Designing a minibinder against a bacterial O-acetyl-ADP-ribose deacetylase

A tryptophan, flanked by an isoleucine and an arginine, stands out among the glycine-rich loops that form our site on a bacterial O-acetyl-ADP-ribose deacetylase.

The target has this sequence: MGQVHLVQGDITQFAVDAIVNAANEALLPGGGVSGAIHRAAGPELAEACRKVAPCPTGEARLTPGFRLPARYVIHTVGPIWRGGTHGEAALLERAYRQSLALARQHRLSTVAFPSISTGIYGYPLAEAAPIALRVLLEEAPHFQALYLVAYDDTTYQAYQQAWERLTGRPYPSS

The binder, a helical protein of 66 residues, starts as: SLEDIIYMLERYFRRNGIGRPYRRIERAVKKGRATREVLEEILREAVRRHGKRAREALDALRSFFF

In silico complex, binder last:
């Protein structure tokens, strides 16, 4: 039975079937996790991205992982936060769901996610984390393992709080 | 839209305590001069001063006009 794991760490080092990139619609290398993924994968990733761009908000695209330990990168685009009144929750949910749908289509068993839209796109962590976790918990039976990878402690704590809210129990720390 | 991008950039720089780009953008908006080109110039200067945090903002701006 698949499980959802909350992990604090560097997503570029995960040896999974796919890591997810919090991308922009042009699929150009950016800052934050996107920049880290492109640097670790090597320049071939940007070349592959050009062939599958653009990726509209809420959609996903697949590329090889190149120099990453992960076999593939799933590029998905979450919304820019505009205060929560522009359909942001539905678009963020769609980004997670479409990424997992693409993973299932390609028979990928392990997928690692960053926190989508919570960097420069400004989605508040307290609101984004439950959306991400609910989708992953619902989809976990279809996978060997799903990971929510927090870059920093603030994000990890937001995931732990969302876990407790959704499951009624604290996330096991050991 | 350009208005969405301006909102995003101002909020980003405020959150990160990078006041000069925030104030320059705000001034440009108030004067009706917040074009893509002006915002890009502000962000290029911010990258020289603040490195990767400002680079993320510049990359975001550019991705909206691809």
């Amino acid at each position: 039975m698949g499980q959802v794991h909350l992990v604090q760490g560097d997503i570029t080092q995960f040896a999974v079937d796919a890591i997810v990139n919090a991308a922009n619609e042009a699929l150009l290398p950016g800052g934050g996790v996107s920049g880290a993924i492109h640097r670790a994968a090597g320049p071939e990733l940007a070349e592959a991205c050009r062939k599958v761009a653009p990726c509209p908000t809420g959609e996903a695209r697949l590329t090889p992982g190149f120099r990453l330990p992960a076999r593939y990168v799933i590029h998905t685009v979450g919304p820019i936060w505009r205060g929560g009144t522009h359909g942001e929750a539905a678009l963020l949910e769609r980004a997670y769901r479409q990424s997992l749908a693409l993973a299932r289509q390609h028979r990928l068993s392990t997928v690692a996610f960053p926190s989508i839209s919570t960097g420069i796109y400004g989605y508040p962590l307290a609101e984004a984390a439950p959306i991400a976790l609910r989708v992953l918990l619902e989809e976990a039976p279809h996978f060997q393992a799903l990971y929510l990878v927090a870059y920093d402690d603030t994000t990890y704590q937001a995931y732990q709080q969302a876990w407790e809210r959704l499951t009624g129990r604290p996330y096991p720390s050991s | 839209s350009l208005e969405d991008i301006i909102y995003m950039l101002e909020r980003y720089f405020r959150r990160n305590g990078i006041g000069r780009p925030y104030r320059r953008i705000e001034r440009a908006v108030k004067k009706g001069r917040a074009t893509r080109e002006v915002l890009e110039e502000i962000l290029r200067e911010a990258v020289r001063r603040h490195g990767k945090r400002a680079r993320e903002a510049l990359d975001a701006l550019r991705s909206f006009f691809f």

All structures here are computed, and whether a mutation helps or harms binding is likewise a prediction that no experiment has checked. Each mutant is made from the best design so far, called the template, and compared with it.

What happens when R15I in helix 1, E56Q in helix 4 and F66Y in the tail are applied to the starting binder, which has no reliable placement on the target? The mutant ranks worse and is set aside. Its placement is also uncertain, so contacts cannot explain the result, and none of the three mutations can be singled out.

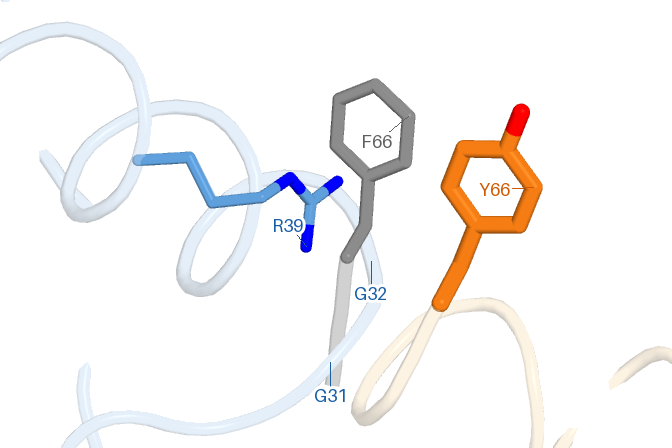
F66Y is shown near target Gly31, Gly32 and Arg39, with the old binder laid onto the new pose, the old side chain gray, the new one orange and target residues blue. Throughout, dashed lines are the polar contacts of just the one model drawn; the text counts only contacts that most of the models share.

What does S63G do, removing a small hydroxyl side chain from helix 4 that has no dependable contacts to inspect? Predicted affinity increases greatly, and this mutant becomes the template. Gly63 forms hydrogen bonds from its own backbone to the backbone of target Glu25 and Ala26. Glycine usually costs a helix some stability, but here the absence of a side chain probably lets the two main chains come close enough to pair.

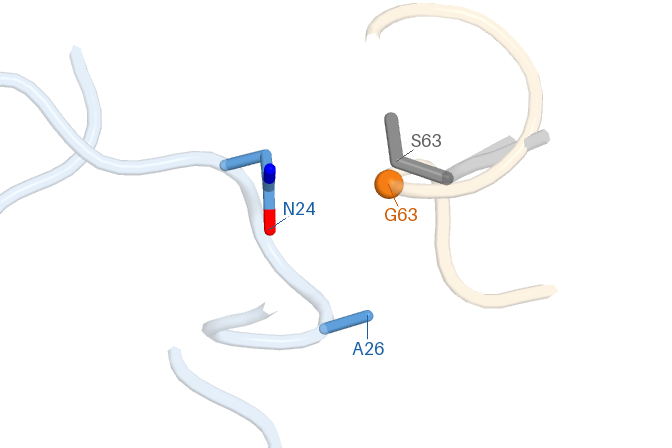
S63G is shown with target Asn24 and Ala26.

How does the binder respond to Y7R, A60G and F65W together? In the template, Tyr7 lies against target Arg82, Ala60 against target Ile120, and Phe65 against target Glu25 and Pro54. The predicted effect is strongly negative, and the template stays. The mutant no longer has a trustworthy position on the target. Arginine might repel Arg82, glycine might loosen helix 4, and tryptophan might crowd the tail, but these possibilities cannot be separated.

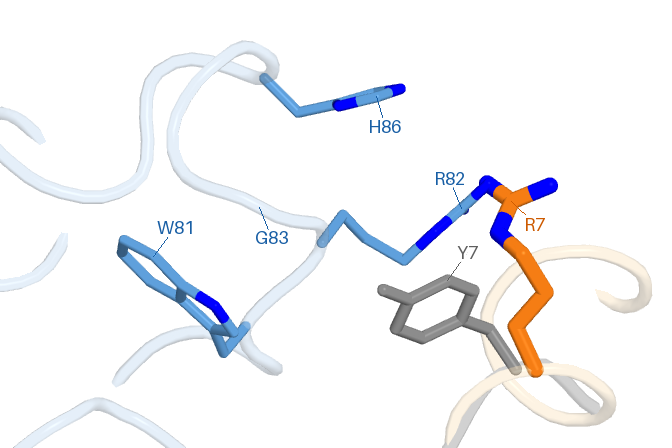
Y7R is shown with target Trp81, Arg82, Gly83 and His86, with the mutant laid onto the earlier design's pose.

What about F65V alone, which exchanges the ring resting on target Glu25 and Pro54 for a short, branched side chain? It is expected to enhance affinity greatly and is carried forward alongside S63G. Val65 nestles against target Glu25 and Ala26, and its backbone hydrogen-bonds to Glu25. Farther away, binder Arg11 gains a hydrogen bond to the backbone of target Gly122. The smaller side chain seems to let the tail settle against the same stretch of loop that Gly63 holds.

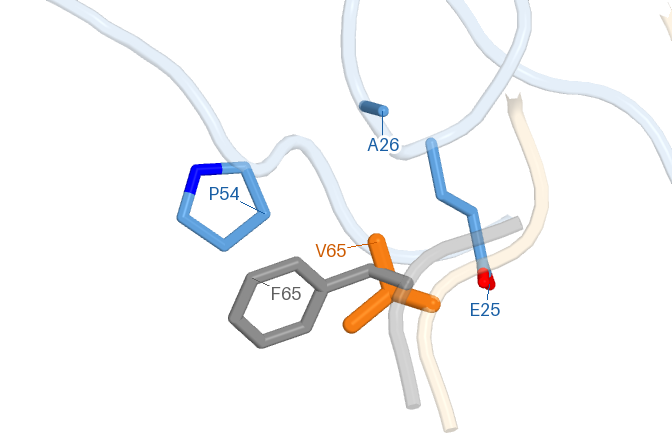
F65V is shown with target Glu25, Ala26 and Pro54.

Binder Ala60 presents a methyl group to target Ile120, so what follows when A60T enlarges it? The mutation is predicted to be deleterious, and alanine stays. Thr60 still meets Ile120 and also reaches target Tyr121, a reminder that touching more need not mean fitting better. Threonine may be too bulky here, and it brings both a hydroxyl to a nonpolar patch and a branched shape that helices tend to disfavor.

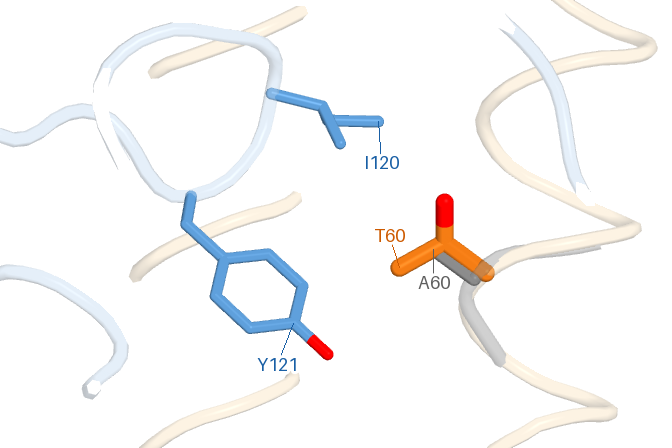
A60T is shown with target Ile120 and Tyr121.

Does it matter if I5V shortens a helix 1 residue that only grazes target Ile80? The change is predicted to be neutral and is not adopted. Valine grazes Ile80 just as isoleucine does, which suggests that the missing carbon contributes little to the interface.

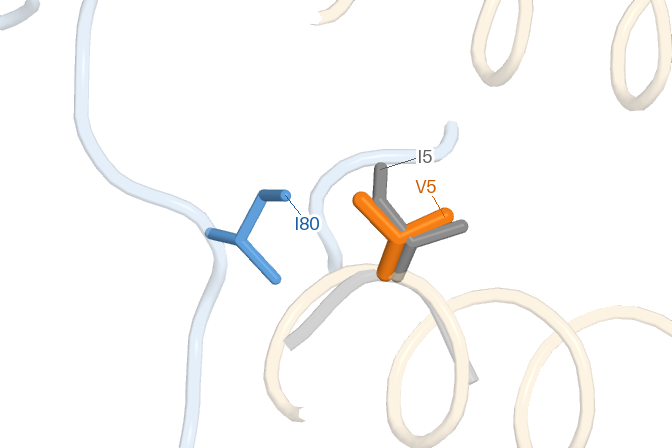
I5V is shown with target Ile80.

And what of E3D, which shortens an acidic binder side chain at the very edge of contact with target Arg82? The mutant ranks about the same, so Glu3 remains. Aspartate keeps both the charge and the faint contact. Neither acid appears well placed to engage the arginine closely.

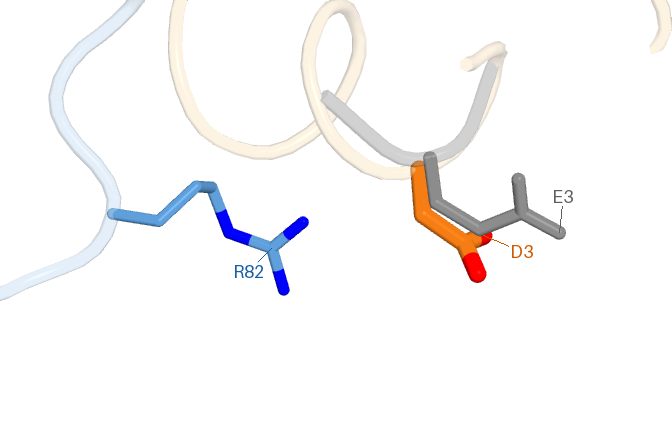
E3D is shown with target Arg82.

What is the effect of Y7F, which takes the hydroxyl off the binder ring lying against target Arg82? Predicted affinity is essentially unchanged, and the template keeps tyrosine. Phe7 rests on Arg82 too, so the ring is probably the useful part, as is common when aromatic residues meet arginine. Meanwhile, binder Arg11 leaves target Gly122 and hydrogen-bonds to the backbone of target Trp81 and Tyr121.

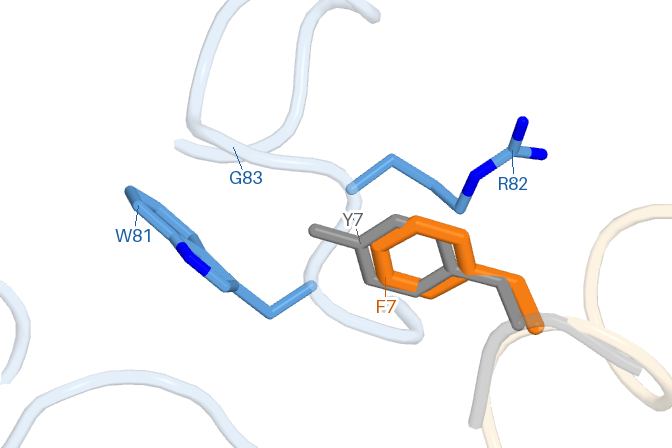
Y7F is shown with target Trp81, Arg82 and Gly83.

What comes of combining F13L in helix 1, I18M in the following loop and G19H in helix 2, where none of the old residues keeps in touch with the target? The combination is predicted to be beneficial, and all three mutations enter the template. The new residues make no lasting target contact either. Binder Arg11 trades target Gly122 for the backbone of target Trp81 and Tyr121, but the same switch accompanies the neutral Y7F, so the contacts do not readily explain the gain. A subtle change in the binder's own fold is possible, and no single mutation can take the credit.

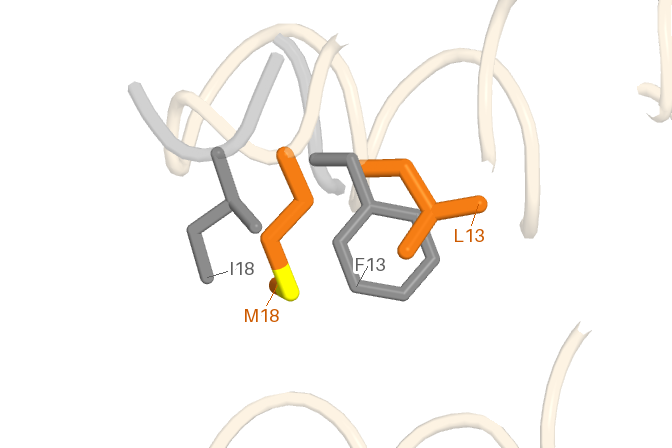
F13L and I18M are shown, with no target residue close enough to be drawn.

How does A60T fare on this new template, where Ala60 still sits against target Ile120? Predicted affinity decreases again, and the mutation is dropped. Threonine once more touches target Ile120 and Tyr121, and this time the backbone of binder Val65 loses its hydrogen bond to target Glu25. The extra bulk may nudge helix 4 and the tail out of position.

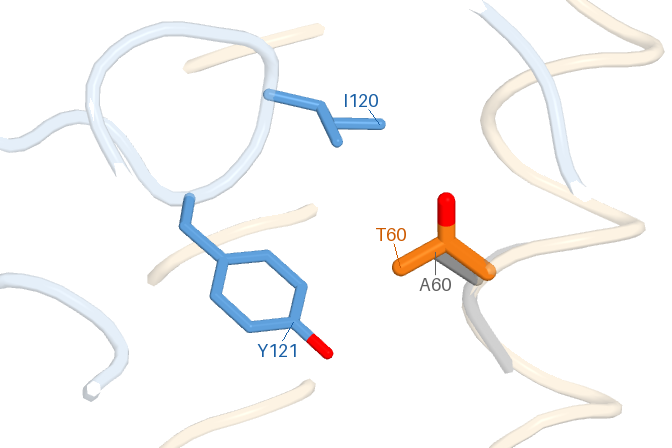
A60T is shown on this template with target Ile120 and Tyr121.

What should we expect from R14K, a swap of positive side chains at a helix 1 position with no persistent target contact? The predicted effect is neutral, and Arg14 is retained. Lysine finds no steady partner on the target either, and it presumably serves the binder's surface about as well as arginine.

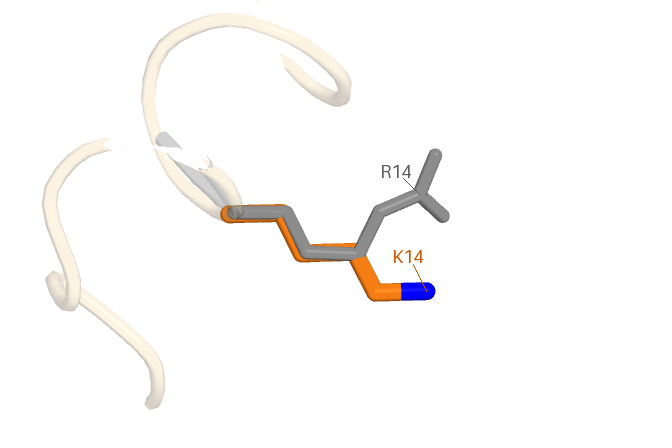
R14K is shown, with no target residue near enough to appear.

Binder Gly63 pairs with the backbone of target Glu25 and Ala26, so how does the design rank when G63M gives it a long, flexible, nonpolar side chain? It ranks far worse, and glycine stays. Met63 leans on target Leu28 and Gly30, and the backbone pairing is gone. Binder Arg11 also loses its hydrogen bonds to target Trp81 and Tyr121, and binder Asp59 comes away from target Gly30. Since serine also fares much worse than glycine here, a side chain at this position probably props the two backbones apart.

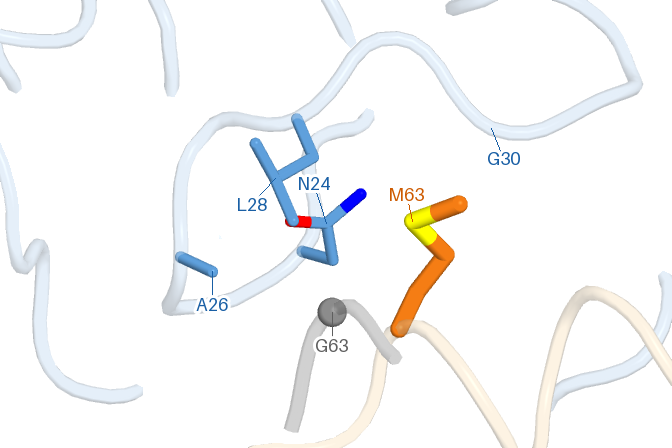
G63M is shown with target Asn24, Ala26, Leu28 and Gly30.

What does F66L do at the end of the binder's tail, where phenylalanine has no stable hold on the target? The mutant ranks level with the template and is not kept. Leucine has no stable hold either. Although it is next to Val65 in sequence, this position appears to lie outside the working interface.

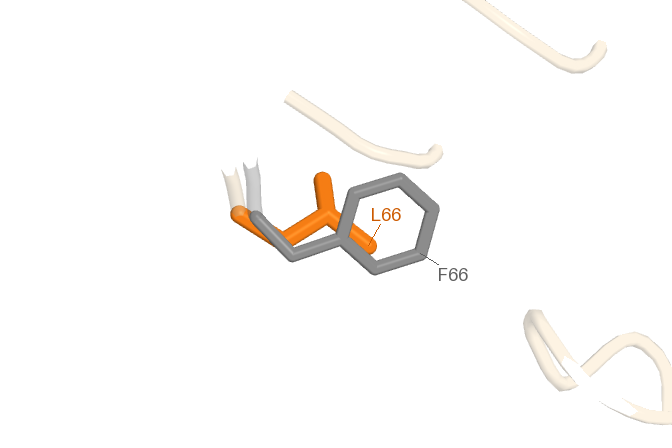
F66L is shown, with no target residue within drawing range.

What if E3D and I5V are joined by R11S? Binder Glu3 and Ile5 only brush target Arg82 and Ile80, respectively, while Arg11 hydrogen-bonds to the backbone of target Trp81 and Tyr121. The set is predicted to be neutral, leaving the template as it is. Asp3 and Val5 keep their light contacts, but Ser11 makes no steady one. Binder Phe64 now meets target Tyr121, and binder Asp59 leaves target Gly30. Because the first two mutations are also neutral alone, the Arg11 bonds look dispensable, although the new Phe64 contact may offset their loss.

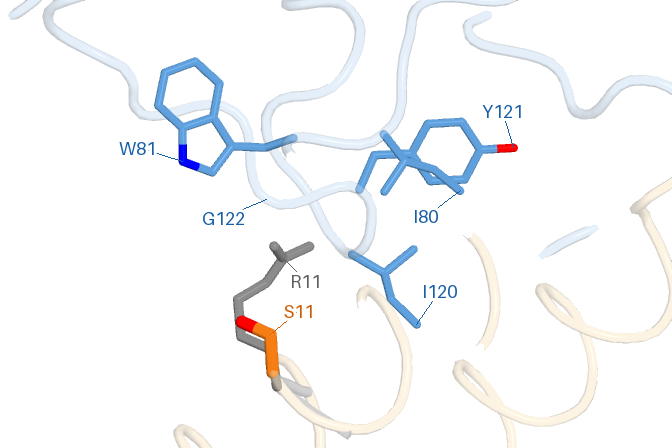
R11S is shown with target Ile80, Trp81, Ile120, Tyr121 and Gly122.

Does predicted affinity shift when K52A removes a charge from helix 4, at a position with no regular target partner? It stays about the same, and the template keeps Lys52. Alanine has no such partner either, and as it suits helices well, it probably leaves the fold undisturbed.

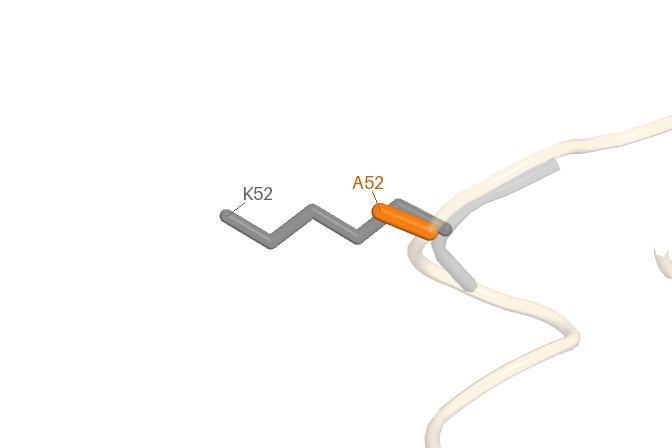
K52A is shown, with no target residue close enough to include.

What happens when V38T puts a hydroxyl in place of a methyl in helix 3, where valine makes no sustained contact with the target? The mutation is predicted to be neutral and is not taken up. Threonine likewise stays out of the interface, and its similar shape may let it fill the same space.

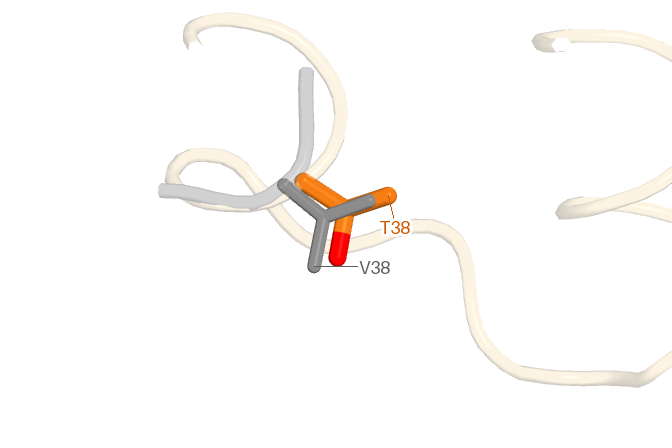
V38T is shown, with no target residue near enough to be drawn.

Binder Asp4 lies against target Ile80 and Arg82 and forms a salt bridge with the latter, so what does the broad aromatic surface of D4W bring? It is expected to reduce affinity sharply, and aspartate stays. Trp4 touches both residues and reaches target His86 as well, but it cannot form the salt bridge. Losing that charge pair is a likely cause, although the size of the ring may contribute.

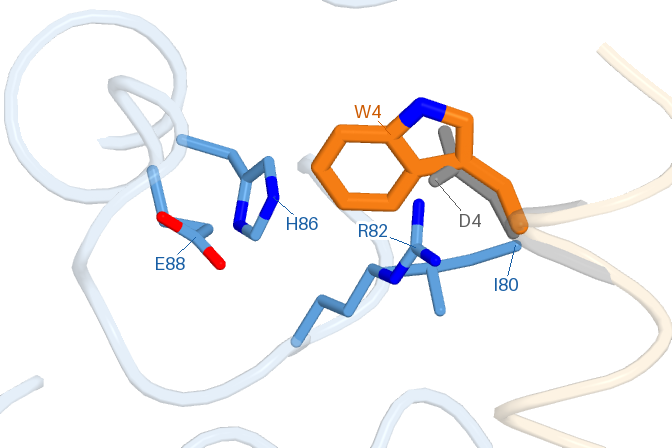
D4W is shown with target Ile80, Arg82, His86 and Glu88.

How does A60M perform, replacing the methyl group that meets target Ile120 with a longer, unbranched, nonpolar chain? Its predicted effect is strongly negative, so the template is unchanged. Met60 still touches Ile120, while binder Asp59 parts from target Gly30. That loss also occurs in the neutral mutant containing R11S, so it is unlikely to be the whole explanation. Methionine suits helices and has no hydroxyl, which leaves excess size as the simplest inference covering both it and threonine.

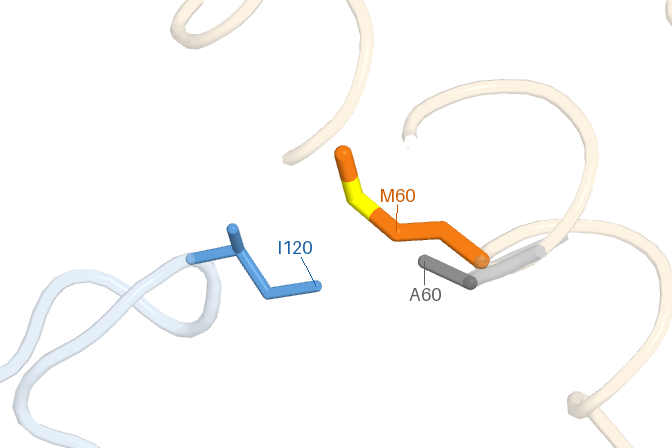
A60M is shown with target Ile120.

The best design overall carries F13L, I18M, G19H, S63G and F65V. It ranks far better than the start, and its interface is predicted with confidence.

Its sequence is: SLEDIIYMLERYLRRNGMHRPYRRIERAVKKGRATREVLEEILREAVRRHGKRAREALDALRGFVF

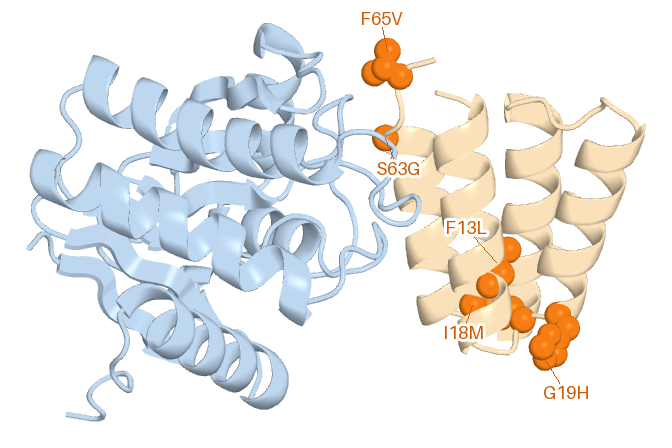
The whole final complex is shown with the target pale blue, the binder pale orange and the side chains that differ from the start as orange spheres.

What, then, does this target want from a binder? Above all, the predictions favor a close approach to target Glu25 and Ala26, with glycine at binder position 63 for backbone pairing and a compact valine at 65. They favor alanine at 60, facing target Ile120. Around it, binder Tyr12 and Glu56 also meet Ile120, Asp59 meets target Gly30, and Met8 spans target Ile80, Ile120 and Tyr121, although none of these binder residues is tested alone.

At target Arg82, the predictions favor an acidic aspartate at binder position 4 and accept either a tyrosine or a phenylalanine ring at 7. Binder Arg11 reaches the target's backbone but appears replaceable, and positions 3, 5, 14, 38, 52 and 66 tolerate the mutations tried. What the predictions warn against is added bulk where the fit is already close: a side chain at 63, a residue larger than alanine at 60, a big ring at 65, or a tryptophan in place of the salt-bridging acid at 4.